The site on mouse Fgd5 (FYVE, RhoGEF and PH domain-containing protein 5) poses a problem of mixed chemistry. Its largely helical surface sets hydrophobic side chains among acidic, basic and amide groups, so a binder has to cover the greasy parts without leaving polar groups buried and unpartnered.

Target sequence: RALVIAQELLSSEKAYVQMLQHLSLDFHGAVLRALENVEQEGREPLAQEELRQGLRELPAICDLHQGILESLEQRLGDCGEGQPQVADIFLAREQEFEHHAAHILQFDRYLGLLAESCLLSPRLATTVREFEQSSQGGGQSMKHRMLRVVQRLFQYQVLLTDYLNNLCPDSAEYDNTQSALTLISKVTDRANES

The binder is a nanobody, starting from this sequence: QLQLVETGGGLVKPGGSLRLSCVVSGFTFSRVWMAWVRQAPGKELEWVSSISPGGSHTYYEDSVKGRFTISTDNAKNTLYLQMSSLKPEDTAVYYCARAGVYMRTWWEYFDHWGQGTQVTVSS

Here is the predicted structure of the unmutated complex.
Amino acid sequence: RALVIAQELLSSEKAYVQMLQHLSLDFHGAVLRALENVEQEGREPLAQEELRQGLRELPAICDLHQGILESLEQRLGDCGEGQPQVADIFLAREQEFEHHAAHILQFDRYLGLLAESCLLSPRLATTVREFEQSSQGGGQSMKHRMLRVVQRLFQYQVLLTDYLNNLCPDSAEYDNTQSALTLISKVTDRANES
Amino acid sequence: QLQLVETGGGLVKPGGSLRLSCVVSGFTFSRVWMAWVRQAPGKELEWVSSISPGGSHTYYEDSVKGRFTISTDNAKNTLYLQMSSLKPEDTAVYYCARAGVYMRTWWEYFDHWGQGTQVTVSS
């Protein structure tokens, strides 16, 4: 049962990272192209430097989860039929998780700046809307897509709690999973209101 | 087994208010995200609002922020959307939706939907 939950963590992380890659690569490129077009047609700096700098937050978020996915693939691909061991994957990234909440909050502020900039630039607004309406985007707003980043932290807590409930209480994996849950809970709280 | 049933829609004048209700059965709000999603005539589905497991955090689409309030009442197994300062562009079928506990793919974000309730904002 613990292995089934660990495999669920892997499969859901894969789907989640695919979503982040879409946001990070395609959205980032689309916004940069729109900003280039505004520069070439005029000299109106619609907070362009701030918009360019804020785009770095999304790759930082993606890098954490890509690392988690890679470790899960390695660990569960080689696990065989033995007892899974995944909690240390989260614990090894404690410092990255401590920065993760800040990346989420900074990107949320960036989306606010982008929305204001879209009011002043019809070309930028069109680019963002076209990305939101792409077939891979499913018609979801950028705000809603960013909410999914916060939701993943809650989903980690659900998955790790279910995982913990299927481990032997005397095992090292049990103790490590409790520690991972504590870490993720702290990060989740900071990402929502800190 | 799992059911979501919306009520509270209707015809209202611009500037008016409505409260939508979604009675759920087969699960509790403690482990799931709940949402309101709407579809205007001839348009695609649009996310409106979400509420975190246990009700601690709420999120809104920019076009409704400040006018709409999402909440839950666990004792009644009911999700609410309080809508105020309604505009003609809020005219839509409103759906109660549950986000899955395990997000396997980004296009399968909501795993259960209600039937919808019609909201019409018109003079």

All structures and outcomes here come from computation, and none has been measured in an experiment. Residues are numbered sequentially along each chain, with no antibody scheme. Each step is compared with the reference, the best design up to that point.

## Step 1: Pro53Trp and Trp106Tyr

In the binder, Pro53 of CDR2 rests against target Phe154, while Trp106 of CDR3 lies on target Arg148 and hydrogen-bonds to it through the backbone. Changing both is predicted to be deleterious, with some doubt, and the starting design remains the reference.

The pose shifts. Tyr106 meets target Gln140, His144, Arg145 and Arg148, but Trp53 finds no steady partner, and binder Arg104 loses its salt bridge to target Glu8. The indole may be too large for the proline's place, though either mutation could be responsible.

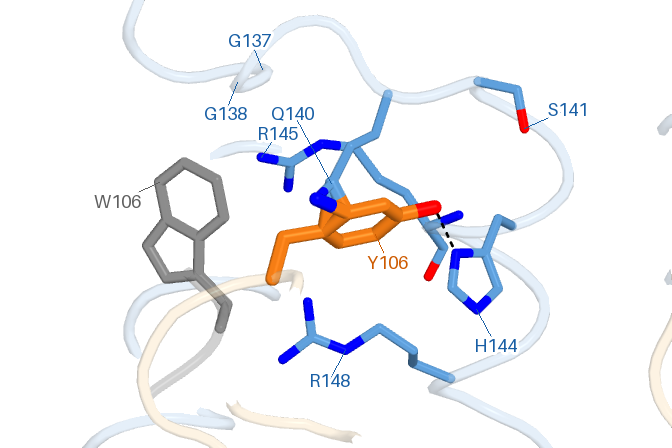
Trp106Tyr, with the old side chain in gray, the new one in orange, and target residues including Gln140, His144, Arg145 and Arg148 in blue. Only one of the repeated predictions is pictured each time, with dashes for its possible hydrogen bonds; the discussion ignores those that don't recur across predictions.

## Step 2: His57Asn and Gly100His

His57 in CDR2 leans on target Asn192 and Glu193, and Gly100 in CDR3 just grazes target Gln155. The pair of mutations is predicted to be strongly deleterious and is dropped.

The variant cannot be placed reliably, so there are no new contacts to read. A ring replacing glycine might crowd the interface, but this step cannot separate that from the loss of His57.

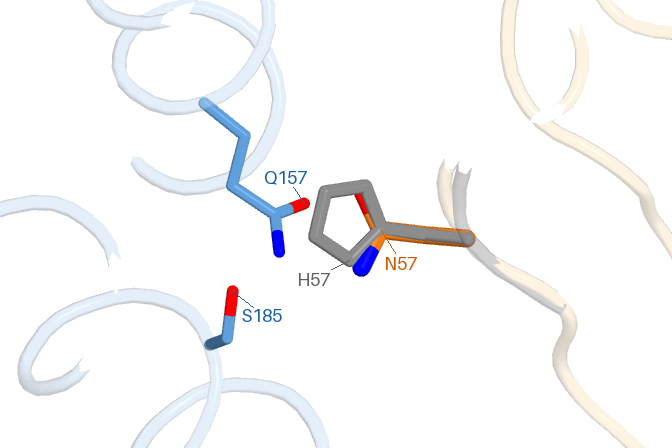
His57Asn with target Gln157 and Ser185, the reference superposed on the variant's pose.

## Step 3: Val32Tyr and Gly100Ser

Val32 in CDR1 has no lasting contact with the target, and Gly100 has only its light touch on target Gln155. Together the mutations are predicted to be beneficial, and both enter the reference.

The Ser100 backbone hydrogen-bonds to Gln155, while Tyr32 has no steady partner. Binder Tyr109 trades target Gln151 for Gln140, and binder Val101 leaves target Val158. A better-seated CDR3 is a plausible reason, with neither mutation isolated as the cause.

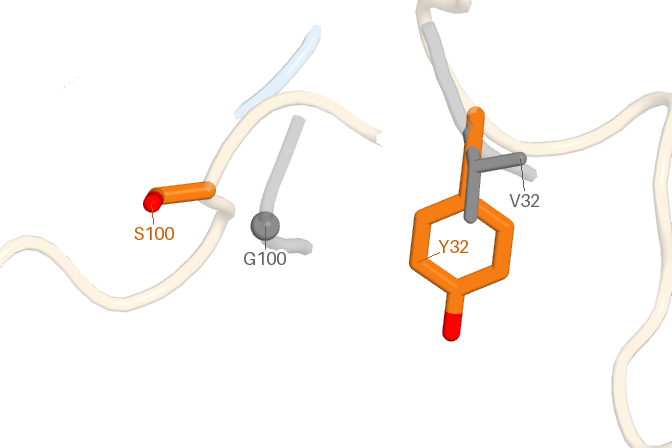
Gly100Ser and Val32Tyr, with no target residue near enough to draw.

## Step 4: Phe110Gln

Phe110 of CDR3 sits against target His144. Glutamine here is predicted to be strongly deleterious, so phenylalanine stays.

No dependable pose emerges. A flexible amide is probably a poor substitute for a ring that covers His144 and may also brace the loop.

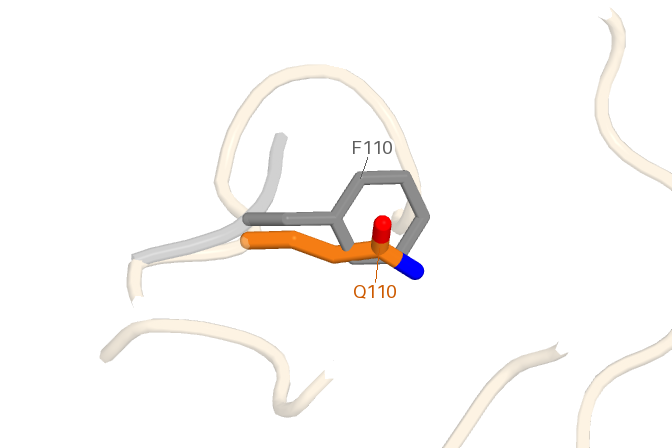
Phe110Gln, with the reference overlaid on the new pose and no target residue within drawing range.

## Step 5: Met103Lys

The binder's Met103, in CDR3, nestles against target Ser12 and Tyr16. The change to lysine is predicted to be highly deleterious and is not kept.

The model no longer settles on a binding mode. Lysine is similar in length, so charge is the likelier problem: it would have to shed water close to target Arg148 and Arg152.

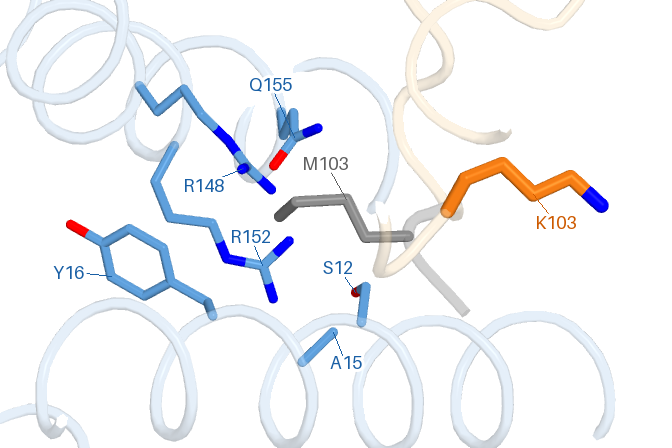
Met103Lys among target Ser12, Ala15, Tyr16, Arg148, Arg152 and Gln155.

## Step 6: Ser100His

Binder Ser100 holds target Gln155 through a backbone hydrogen bond. A large deleterious effect is predicted for histidine, and serine is retained.

The placement is uncertain. Both variants with His100 fare badly, and here it is the only change, which suggests that this position has room only for a small side chain.

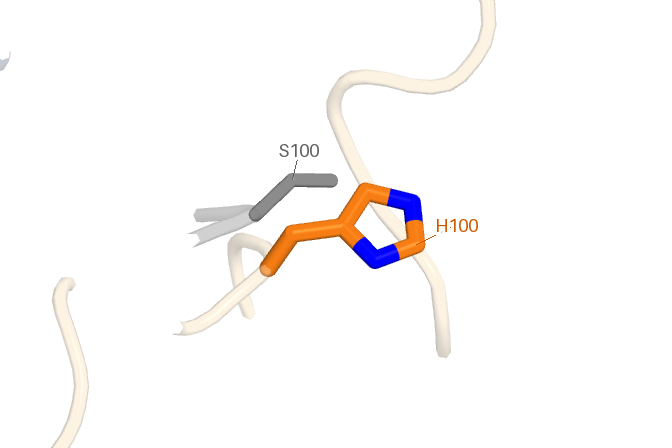
Ser100His, with no target residue close enough to appear.

## Step 7: Arg31Ala

Arg31 of CDR1 forms a salt bridge with target Asp162. Trimming it to alanine is predicted to be severely deleterious, leaving the reference unchanged.

There is no trustworthy complex to inspect. Alanine gives up both charge and reach, and either loss could matter.

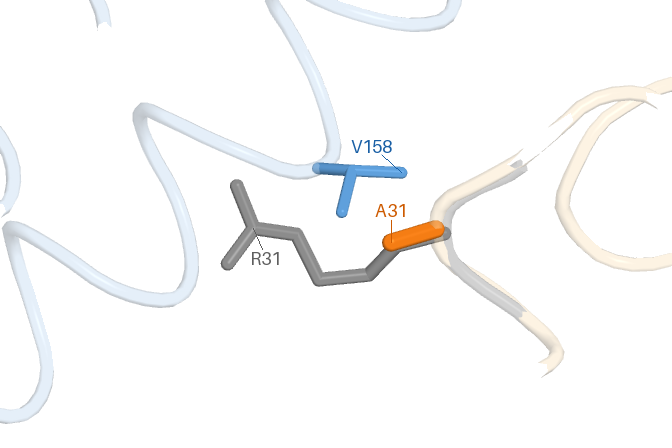
Arg31Ala and target Val158, with the reference aligned to the variant's pose.

## Step 8: Tyr59Thr

Tyr59 in CDR2 covers target Leu147 and hydrogen-bonds to target Asn192. Threonine is predicted to be strongly deleterious and is set aside.

The binder's position is again poorly defined. Threonine keeps a hydroxyl but is presumably too short to replace the ring against Leu147.

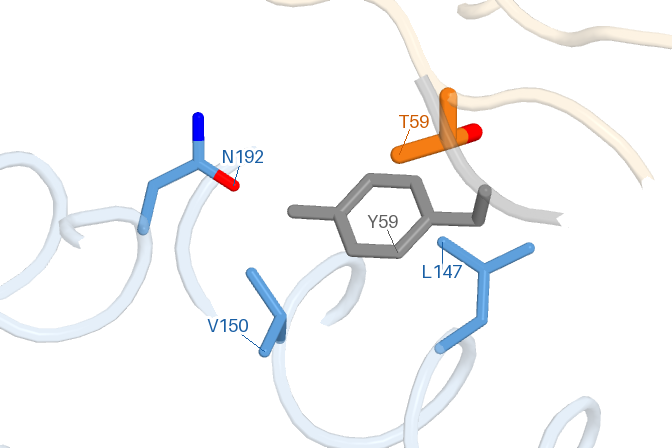
Tyr59Thr beside target Leu147, Val150 and Asn192.

## Step 9: Trp106Glu and Trp107Tyr

In the current reference, Trp106 spreads over target Ala15, Gln18, Met19, His22 and Gln136, with its backbone bonded to Arg148. Its CDR3 neighbour Trp107 also touches Gln136. The double mutation is predicted to be beneficial and becomes the reference.

Glu106 lies along target Gln18 and Met19, hydrogen-bonding to His22 and the Met19 backbone, while Tyr107 contacts target Gln136 and Gly138. Elsewhere, binder Tyr32 reaches target Val158, and binder Ser56 takes over from Tyr59 in bonding to target Asn192. This partly polar patch may prefer hydrogen bonds to aromatic bulk, although the gain belongs to the pair.

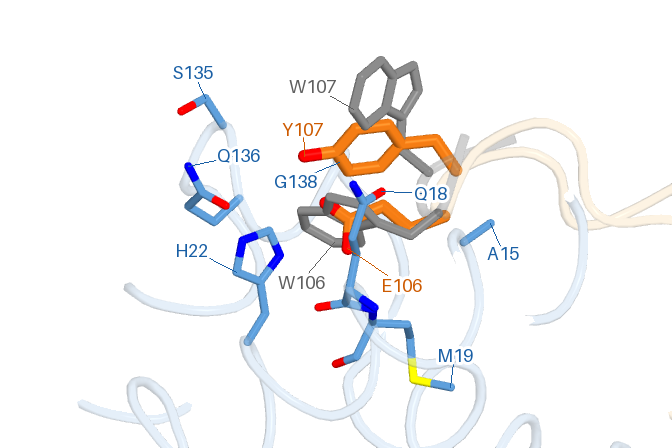
Trp106Glu and Trp107Tyr with target residues including Gln18, Met19, His22, Gln136 and Gly138.

## Step 10: Tyr32Asp and Glu106Trp

Binder Tyr32 now rests on target Val158, and Glu106 engages target Gln18, Met19 and His22. Replacing both is predicted to be deleterious by a wide margin, so neither mutation is carried forward.

In a shifted pose, Trp106 regains target Ala15 and Arg148 but lacks the His22 bond. Asp32 has no stable contact, and binder Pro53 comes off target Phe154. A carboxylate seems ill suited to Val158, though the returning tryptophan may share the blame.

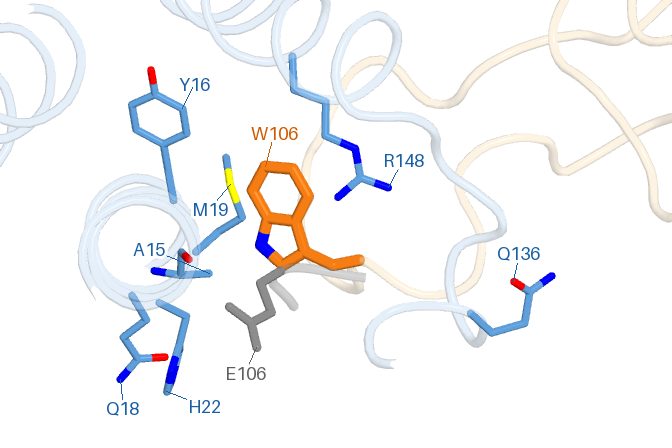
Glu106Trp with target residues including Ala15, Tyr16, Met19, His22 and Arg148.

## Step 11: Tyr102His and Glu106Trp

Tyr102 of CDR3 contacts target Glu8 and Leu159 and hydrogen-bonds to Asp162, while Glu106 has its bonds to target Met19 and His22. The combination is predicted to be strongly deleterious, and the reference stands.

No convincing arrangement is found. Histidine may be too short to span tyrosine's partners, but this variant shares Glu106Trp with the previous one, so the cause stays open.

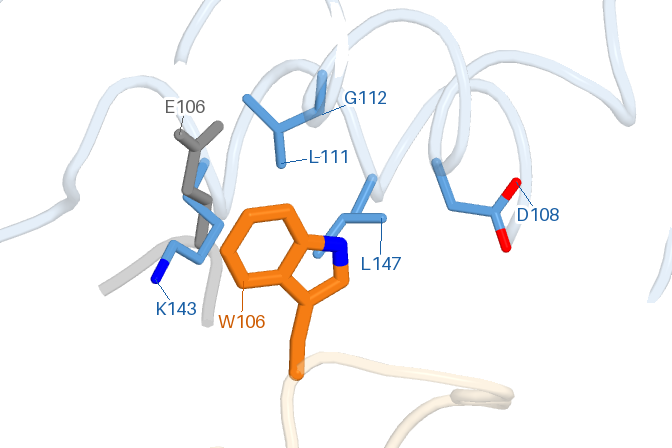
Glu106Trp with target Asp108, Leu111, Gly112, Lys143 and Leu147, the reference superposed on the new pose.

## Step 12: Ala99Asp

Ala99, at the base of CDR3, only brushes target Gln151. Aspartate is predicted to be deleterious and is not adopted.

Asp99 does hydrogen-bond to Gln151, but binder Met103 loses its contact with target Arg148 and its backbone bond to target Ser12. The new bond probably fails to repay the cost of burying a charge without a salt bridge.

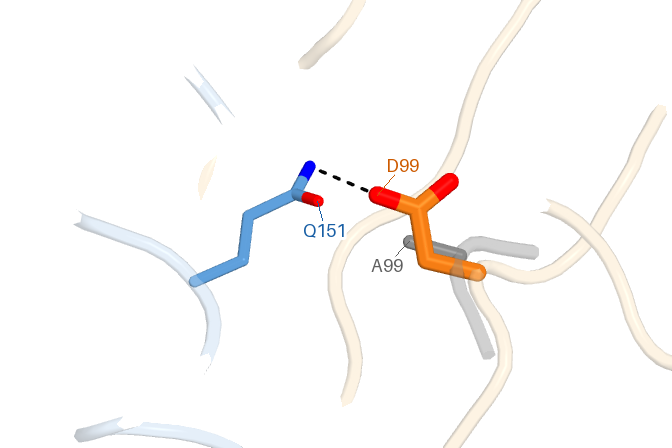
Ala99Asp next to target Gln151.

## Step 13: Ala99Glu

The same alanine, lightly touching target Gln151, now becomes glutamate. This mutation is predicted to be beneficial and joins the reference.

Glu99 forms a salt bridge with target Arg148, lies against His144, and hydrogen-bonds to His144 and Gln151. Binder Ser100 also gains bonds to Arg148, though Glu106 loses its bond to the target's Met19 backbone. Since aspartate carries the same charge, the difference is likely reach: an extra methylene brings the carboxylate to a positive partner.

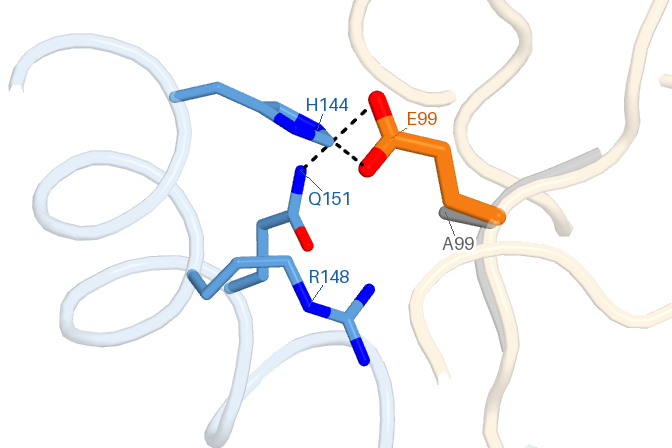
Ala99Glu with target His144, Arg148 and Gln151.

## Step 14: His57Leu and Met103His

Binder His57 hydrogen-bonds to the target backbone at Ala191 and Asn192, and Met103 lies against target Ala15 and Tyr16. The predicted effect of the pair is neutral, so the reference is kept.

Leu57 turns to target Phe154, and His103 settles on target Ser12 with a bond between their backbones. Binder Trp33 picks up target Val150, while Ser100 loses its bonds to target Arg148. The gains and losses may simply cancel.

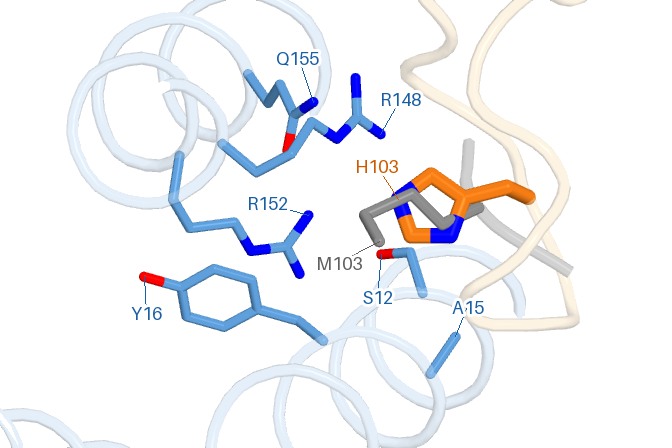
Met103His among target Ser12, Ala15, Tyr16, Arg148, Arg152 and Gln155.

## What the predictions favor

The best design is that of step 13, predicted to be far better than the start. It carries Val32Tyr, Ala99Glu, Gly100Ser, Trp106Glu and Trp107Tyr.

Final sequence: QLQLVETGGGLVKPGGSLRLSCVVSGFTFSRYWMAWVRQAPGKELEWVSSISPGGSHTYYEDSVKGRFTISTDNAKNTLYLQMSSLKPEDTAVYYCARESVYMRTEYEYFDHWGQGTQVTVSS

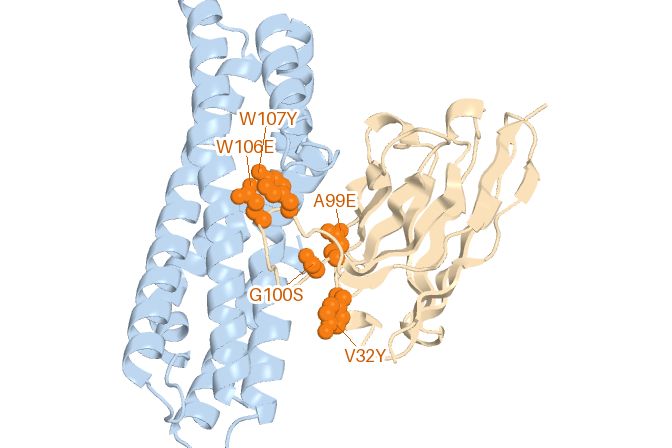
The whole final complex, with the target in pale blue, the binder in pale orange and side chains that differ from the start as orange spheres.

In this confidently modelled interface, CDR3 does much of the work. The predictions favor an acid at binder position 99 long enough to reach target Arg148, a small residue at 100, and Phe110 against target His144. They also favor Glu106 and Tyr107, as a pair, near target His22. Outside CDR3, they support Tyr59 over target Leu147 and a long, basic Arg31, which ends up against target Thr161 without its earlier salt bridge.

Other modelled contacts are not tested singly: binder Tyr32 on target Val158, Trp33 and Pro53 on target Phe154, and Tyr102 spanning target Glu8, Leu159 and Asp162. Binder positions 57 and 103 have some latitude, accepting leucine and histidine together.

The predictions argue against bulk at 100, lysine at 103, a short acid at 99, and cutting back the side chains at 31, 59 or 110. Overall they favor keeping rings over the target's hydrophobic patches and adding charge only where it can reach a complementary partner.